The binder covers a surface of sporulation protein YqfC from Hydrogenibacillus that is built mainly from strands, where hydrophobic side chains lie among charged ones and backbone groups are open to hydrogen bonding.

Target sequence: MRRLRRWFEAGVRVAELPPDVVLDVPRVTAIGTVHLYLENHRGLEAFSATEIRFRTATGRLAVRGEELVLRALDPSEALVEGRIRSVDWDRSE

Starting antibody Fv: VH: EVQLQQSGPELVKPGASVKISCKTSGYTFTDYYMYWVKQSLGKSLEWIGGNYPGIDFTTYKQFFKGKATLTVDKSSSTAYMELRSLTSEDSAVYYCARSGLSIKYAMDFWGQGTSVTVSS VL: DIVMTQSQKFMSTSVGDRVSVTCKSSQNVNNYLAWYQQKPGQSPKALIYSASNRFSGVPDHFTGSGSGTDFTLTISNVQSADLAEYFCQQSGISPETFGGGTKLEIK

A model of the two together, with the target as the first chain:
């Protein structure tokens, strides 16, 4: 099922949107400074010890820090581990 | 002193299940991953998956989803792996090993291994 | 999944020689590379973490090098106790994966 955020941006009545369309945005859950869970990503773009970058519906999301690894990587979910300093949202090109 | 003590050898029939334990001591159980690794006779090591008890996280290599169930008991600092629907291809030595950020994601301590033999 | 390739399955050497065990990853794993030694009938023993750092108690004639996709474990001044199988393993991107192993024989 697909989430279509453009309905909110166009001012259309929200009551007619399927629930899963409203939630097609990336969701980040930080557990302390060591673990970061990412939902609704659209793929891994870059991987290094200091930066892990994902494509999302709203642009790029970069996790930055030191000693970063991917403890889980599924088509739309990921768990980043390491010494996390920041999460940066680079909205659409 | 860090110790990972695994349960003893298992001789089981095809189709049965087995549950292997890995009891830990000498460190804070919730601060590290506990991984499981399969080694068939004369073959390489294969990562099965693991638990991170500190955040109740469990992960599996895709092939082992449905074959293995990985759990922990924080109160006893013990990790468990259950293997179900056993076939001869599951005959192997199975290791538990700890890992984590503080040891640079390597597996620094390993259990002694548990031999599982699936007899015809 | 990241494939870890140890192209040499078997190596034969003599005491006092220098050998290099190679490991190649199918994609960049930074320095998230470990080496393990497994002697016959024993559990794996960690030798090297982060591509080049020895664990405590590991003899200094074991040296790890490389980064990214190409890694080497060098055993200088080989000793009879070095008879073992050596595995590389990446931990940068799940699932974690091992190389196929390299058996070192001493002649």
């Amino acid at each position: 099922m697909r989430r279509l955020r453009r309905w909110f941006e166009a001012g259309v009545r929200v009551a007619e949107l399927p629930p899963d369309v409203v939630l097609d945005v990336p969701r980040v859950t930080a557990i302390g400074t060591v673990h970061l869970y990412l939902e609704n990503h659209r793929g891994l773009e870059a991987f290094s010890a200091t930066e892990i970058r994902f494509r999302t519906a709203t642009g790029r999301l970069a996790v930055r820090g030191e000693e970063l690894v991917l403890r889980a990587l599924d088509p739309s979910e990921a768990l980043v581990e390491g010494r996390i300093r920041s999460v940066d949202w680079d909205r659409s090109e | 002193e860090v110790q990972l003590q695994q349960s003893g050898p298992e001789l089981v029939k095809p189709g049965a299940s087995v549950k292997i334990s890995c009891k830990t001591s000498g460190y804070t159980f919730t601060d590290y991953y506990m991984y499981w690794v399969k080694q068939s006779l004369g073959k390489s090591l294969e990562w099965i998956g693991g638990n991170y008890p500190g955040i109740d996280f469990t992960t599996y290599k895709q092939f082992f989803k449905g074959k293995a169930t990985l759990t922990v008991d924080k109160s006893s600092s013990t990790a468990y792996m259950e293997l179900r629907s056993l076939t001869s291809e599951d005959s192997a030595v199975y290791y538990c090993a700890r890992s984590g950020l503080s040891i640079k994601y390597a597996m620094d301590f390993w259990g002694q291994g548990t031999s599982v033999t699936v007899s015809s | 999944d990241i494939v870890m390739t140890q192209s040499q399955k078997f190596m034969s050497t003599s005491v006092g020689d220098r050998v290099s065990v190679t490991c190649k990853s199918s994609q960049n794993v930074n320095n998230y590379l470990a080496w393990y030694q497994q002697k016959p009938g024993q559990s794996p023993k960690a030798l090297i973490y982060s591509a080049s750092n020895r664990f405590s108690g590991v003899p200094d004639h074991f040296t790890g090098s490389g980064s990214g996709t190409d890694f080497t474990l060098t055993i200088s001044n080989v000793q009879s106790a070095d008879l073992a199988e050596y595995f590389c393993q990446q931990s940068g991107i799940s699932p974690e994966t091992f190389g196929g192993g390299t058996k070192l024989e001493i002649k």

The structures are predictions, and every statement about binding rests on their computed interfaces rather than on measurement. Binder residues are marked VH or VL and numbered sequentially along each chain; unmarked residues belong to the target.

At the start, VL CDR3 pairs with the backbone of target Leu70, while Arg71 forms a salt bridge with VL Glu96 and a hydrogen bond with VH Tyr35. VL CDR1 lies against Phe47, VH CDR2 covers Ile31, His35 and Leu79, and VH CDR3 reaches Glu67 and Glu81.

The first variant, VH p.Tyr105Thr/VL p.Gly92Ala, is expected to enhance affinity and becomes the best design so far. In VH CDR3, the tyrosine gives up its hydrogen bond to the Glu67 backbone and its packing against Val69 and Glu81. The threonine rests on Arg71 instead, and the VH Ser102 backbone gains a hydrogen bond to Glu81. In VL CDR3, alanine keeps the backbone pairing with Leu70 and adds contact with Phe47. A methyl group plausibly suits that aromatic neighbour, but either swap could account for the gain.

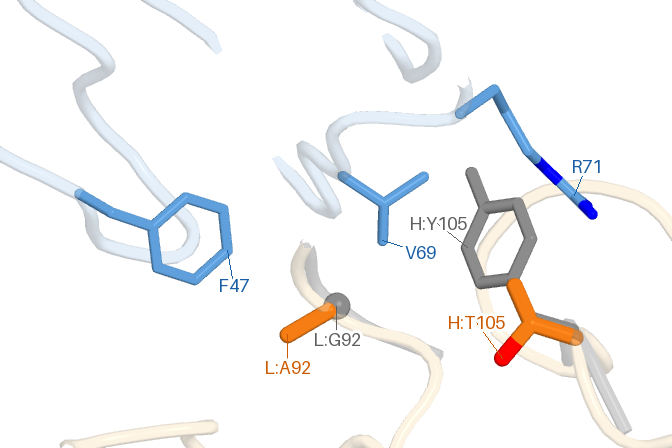
VH p.Tyr105Thr/VL p.Gly92Ala near Phe47, Val69 and Arg71, with the old binder laid onto the new pose, old side chains gray, new ones orange and target residues blue. In every panel, a dashed line is a polar contact in that particular model; a bond that most other predictions lack is treated as absent in the text.

For VH p.Ile55Thr/VH p.Ser99Trp, the predicted effect is strongly negative. Beforehand, the CDR2 isoleucine sits against Ile31, His35 and Leu79, and the CDR3 serine hydrogen-bonds to Arg71. The variant cannot be placed reliably on the target, so its contacts are unknown. Threonine may weaken a hydrophobic patch, tryptophan may crowd the arginine, or both.

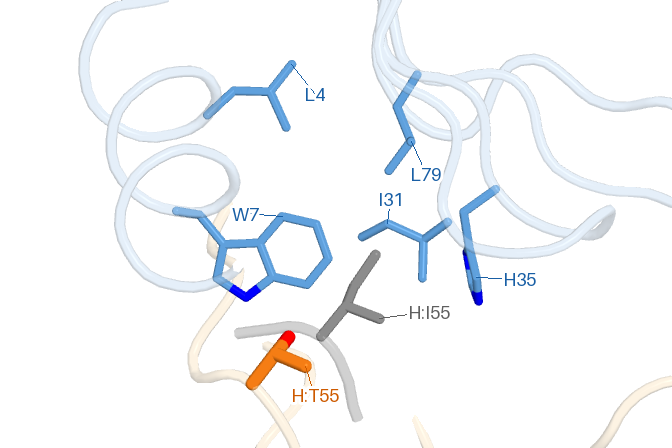
VH p.Ile55Thr beside target Ile31, His35 and Leu79.

VL p.Ile93Met is expected to reduce affinity. Isoleucine at this CDR3 position touches Leu44, Phe47 and Leu70, and methionine keeps these while also reaching Leu73. The contacts do not explain the loss, though a flexible side chain may cost more to hold in place than a branched one.

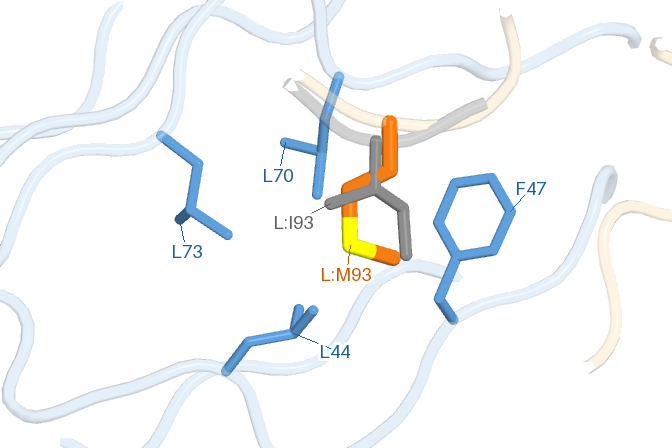
VL p.Ile93Met among target Leu44, Phe47, Leu70 and Leu73.

The neighbouring swap, VL p.Ser94Ala, has a positive predicted effect and is carried forward. Alanine loses serine's hydrogen bond to the Arg71 backbone but retains the backbone pairing with Leu70 and the packing against Arg71 and Ala72. A hydroxyl must shed water to enter an interface, and this one's hydrogen bond may not repay that cost.

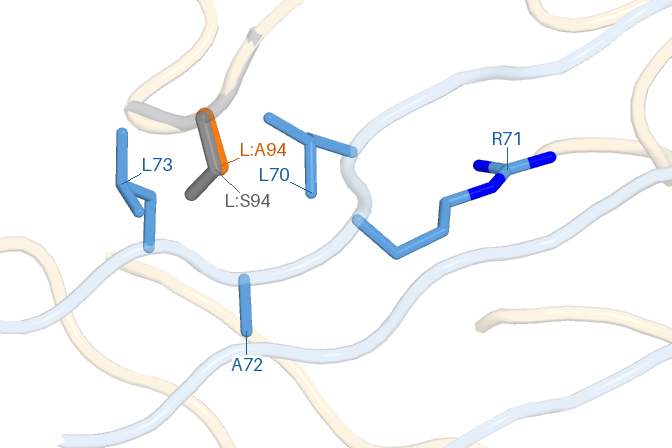
VL p.Ser94Ala alongside target Leu70, Arg71 and Ala72.

VH p.Ser102Gly leaves predicted affinity about the same and is not kept. The serine side chain's hydrogen bonds to Glu81 and the Glu67 backbone disappear, while the bond from its own backbone to Glu81 survives. This CDR3 hydroxyl seems to contribute little overall.

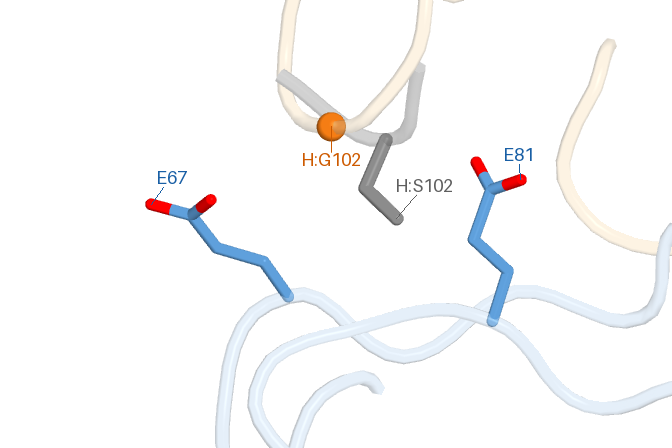
VH p.Ser102Gly near target Glu67 and Glu81, with the old binder laid onto the new pose.

With VH p.Ile103Ser/VL p.Ala92Ser, the predicted effect is negative. In VH CDR3, serine loses most of isoleucine's contact with Glu67, although VH Ser102 now settles against Val69 and Glu81. VL Ser92 preserves alanine's contacts with Phe47 and Leu70. A polar group beside the Phe47 ring may be unfavorable, but the two swaps cannot be separated here.

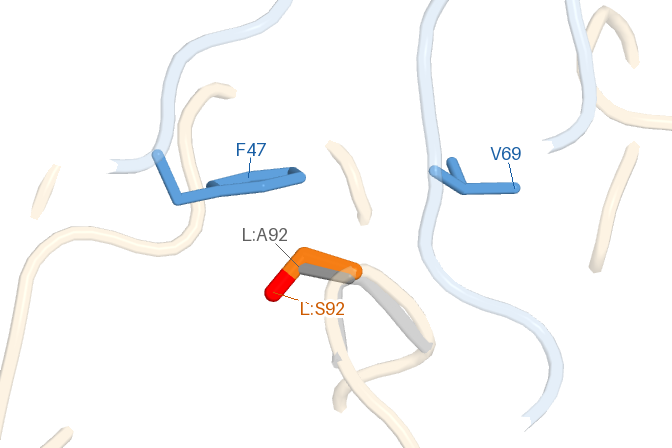
VL p.Ala92Ser beside target Phe47 and Val69.

VH p.Ser99Trp/VL p.Tyr32Arg is expected to reduce affinity greatly. The swaps remove the serine that bonds to Arg71 and a CDR1 tyrosine that spans Phe47, Ala49, Glu67, Leu68 and Val69 and hydrogen-bonds to the Leu68 backbone. No dependable bound arrangement emerges. Both variants containing VH Trp99 behave this way, which casts suspicion on its bulk, though neither tests it alone.

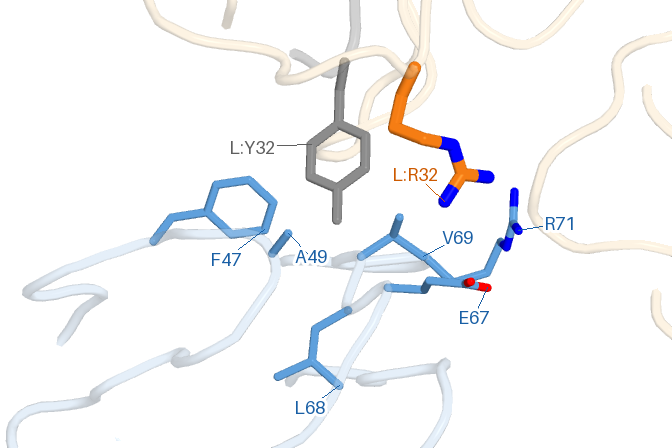
VL p.Tyr32Arg with target Phe47, Ala49, Glu67, Leu68 and Val69.

The predicted effect of VH p.Ser99Asp/VL p.Asn30Gln is positive, and both swaps join the best design so far. Aspartate turns the hydrogen bond to Arg71 into a salt bridge, supplying opposite charge with little added size. In VL CDR1, where asparagine only grazes the target, the longer glutamine lies against Phe47 and Ser48 and hydrogen-bonds to the Ala49 backbone. Elsewhere, VL Ile93 gains contact with Leu73 and VH Thr105 eases away from Arg71. Either swap, or both, could be responsible.

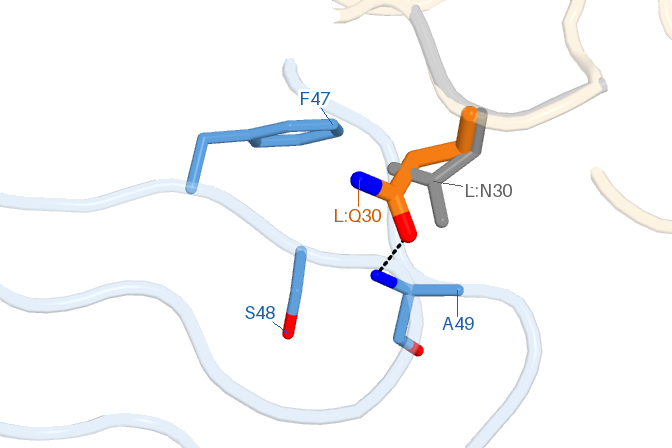
VL p.Asn30Gln next to target Phe47, Ser48 and Ala49.

VH p.Ile103Glu/VL p.Ser91Tyr is predicted to be roughly neutral and is set aside. Glutamate loses isoleucine's contact with Glu67, perhaps because like charges repel, and finds no lasting partner. In VL CDR3, tyrosine merely brushes Val69, as serine does, while VL Ile93 loses Leu73. Neither swapped side chain appears central to the interface.

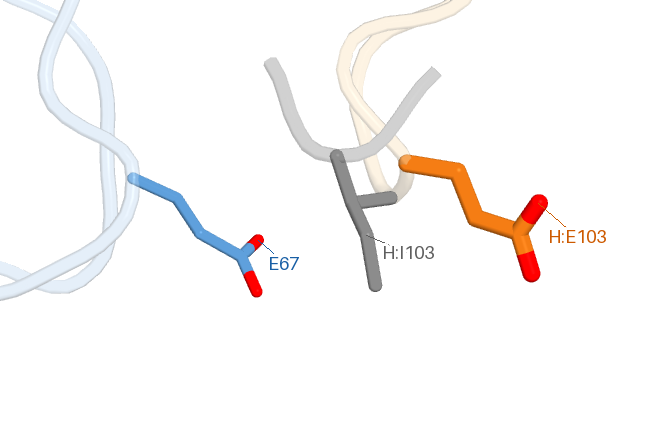
VH p.Ile103Glu and target Glu67.

The single swap VL p.Ala92Leu has a strongly negative predicted effect. Leucine still meets Phe47 and pairs with the Leu70 backbone, but VL Gln30 loses its packing against Phe47 and Ser48 and its bond to Ala49. The larger side chain probably displaces this neighbour, showing how a swap can keep its own contacts while disrupting those of another loop.

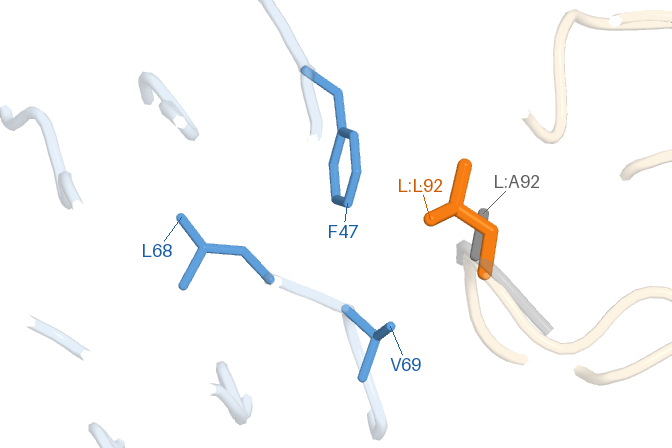
VL p.Ala92Leu near target Phe47, Leu68 and Val69.

VL p.Gln30Phe/VL p.Ala94Tyr is expected to reduce affinity sharply. The modelled complex is too uncertain to reveal new contacts. Phenylalanine cannot reproduce glutamine's hydrogen bond to Ala49, and tyrosine may not fit where alanine nestles against Arg71 and Ala72. Either ring could be the cause.

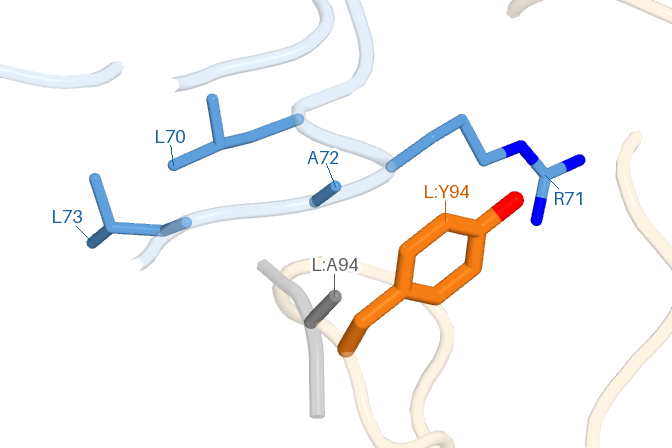
VL p.Ala94Tyr alongside target Leu70, Arg71, Ala72 and Leu73.

Predicted affinity hardly changes with VH p.Thr105Arg/VL p.Asn31Lys, so neither swap is retained. Where threonine only skims Arg71, arginine forms a salt bridge with Glu81, bonds to the Glu67 backbone and touches Val69. VL Tyr32 also gains contact with Glu67. However, the new positive charge sits near Arg71, and VH Ser102 loses its backbone bond to Glu81, so gains and costs may cancel. VL position 31, in CDR1, makes no consistent target contact with either side chain.

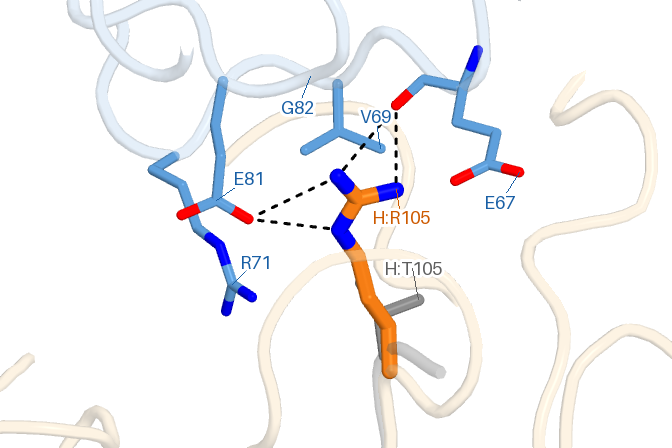
VH p.Thr105Arg among target Glu67, Val69, Arg71 and Glu81.

For VL p.Tyr32Val, the predicted effect is negative. Valine reaches only Val69, giving up Phe47, Ala49 and Leu68, including the hydrogen bond to the Leu68 backbone. Also lost are the VL Gln30 bond to Ala49 and the contacts of VL Ile93 with Leu73 and VH Phe57 with Tyr37. Hydrophobicity alone apparently cannot replace tyrosine's broad ring and polar tip.

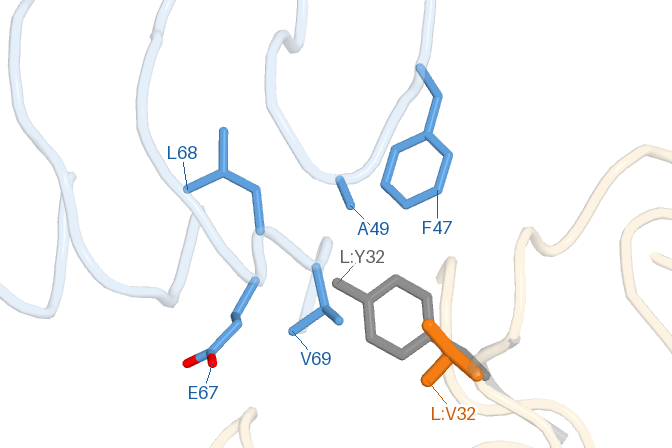
VL p.Tyr32Val with target Phe47, Ala49, Leu68 and Val69.

VH p.Tyr52Lys/VL p.Tyr32Arg is expected to reduce affinity. In VH CDR2, lysine scarcely reaches His35, against which the tyrosine rests. VL Arg32 keeps Val69 and bonds to the Glu67 backbone but abandons Phe47, Ala49 and Leu68. VL Gln30 also loses Phe47 and its bond to Ala49, and VH Leu101 loses Glu81. The resemblance to the valine variant suggests that losing VL Tyr32 contributes, though the VH swap may too.

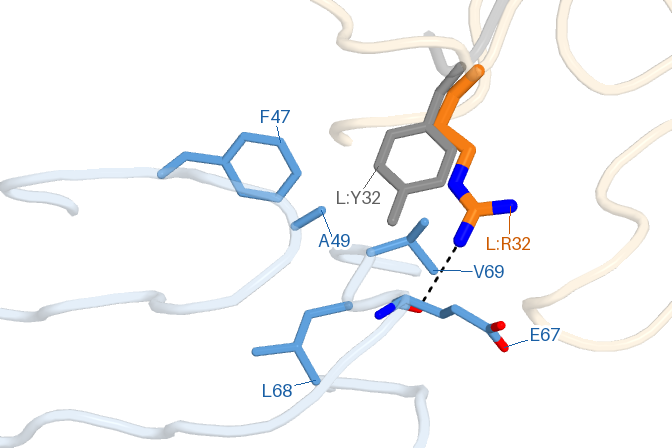
VL p.Tyr32Arg near target Phe47, Glu67, Leu68 and Val69.

VH p.Leu101Ile/VH p.Ile103Phe has essentially no predicted effect and is not adopted. VH Ile101 lacks leucine's contact with Glu81, and VH Phe103 trades packing against Glu67 for glancing contact with Glu67 and Arg83. These hydrophobic CDR3 side chains seem to gain little from this charged surface.

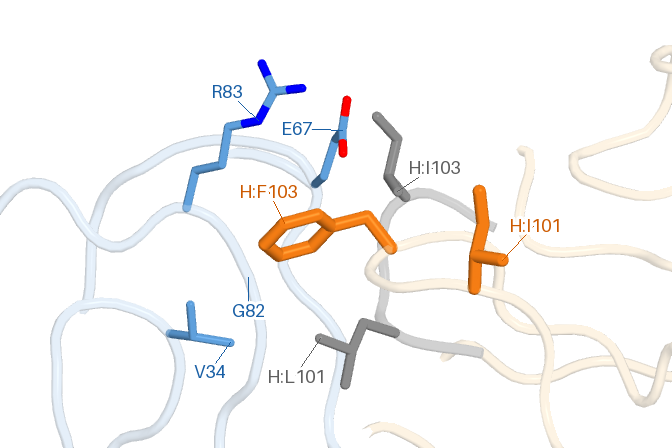
VH p.Leu101Ile/VH p.Ile103Phe near target Glu67, Gly82 and Arg83, with the old binder laid onto the new pose.

The best design overall carries VH p.Ser99Asp/VH p.Tyr105Thr/VL p.Asn30Gln/VL p.Gly92Ala/VL p.Ser94Ala. Together these swaps are expected to enhance affinity greatly over the start, and the interface is modelled with confidence.

Final sequence: VH: EVQLQQSGPELVKPGASVKISCKTSGYTFTDYYMYWVKQSLGKSLEWIGGNYPGIDFTTYKQFFKGKATLTVDKSSSTAYMELRSLTSEDSAVYYCARDGLSIKTAMDFWGQGTSVTVSS VL: DIVMTQSQKFMSTSVGDRVSVTCKSSQNVQNYLAWYQQKPGQSPKALIYSASNRFSGVPDHFTGSGSGTDFTLTISNVQSADLAEYFCQQSAIAPETFGGGTKLEIK

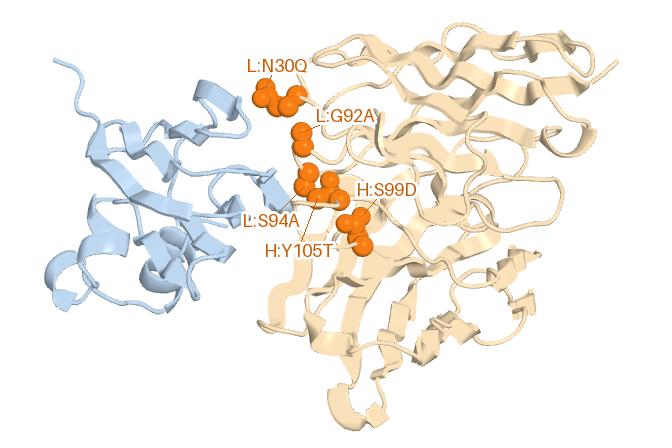
The whole final complex, with the target pale blue, the binder pale orange and side chains that differ from the start shown as orange spheres.

Against this target, the predictions favor a binder that pairs with the Leu70 backbone, covers Phe47 and surrounds Arg71 with polar partners. Small, nonpolar alanines suit VL positions 92 and 94, which make the backbone pairing, and isoleucine is preferred to methionine between them. Around Phe47, the favored residues are the aromatic VL Tyr32 and the long, polar VL Gln30, both hydrogen-bonding to target backbone. Arg71 is met by acidic VH Asp99 and VL Glu96, supported by VH Tyr33 and VH Tyr35, although the benefits of VH Asp99 and VL Gln30 are seen only together. Aromatic or hydrophobic side chains at VH positions 52, 55 and 57 cover the patch around His35 and Leu79, while VH positions 101 to 103 and 105 appear more tolerant of change.

The predictions disfavor bulk at VL position 92 and loss of the tyrosine at VL position 32. On the less certain evidence of paired swaps, they also argue against large rings at VH position 99 and VL positions 30 and 94, and against polar replacements at VH positions 52 and 55 or VL position 92.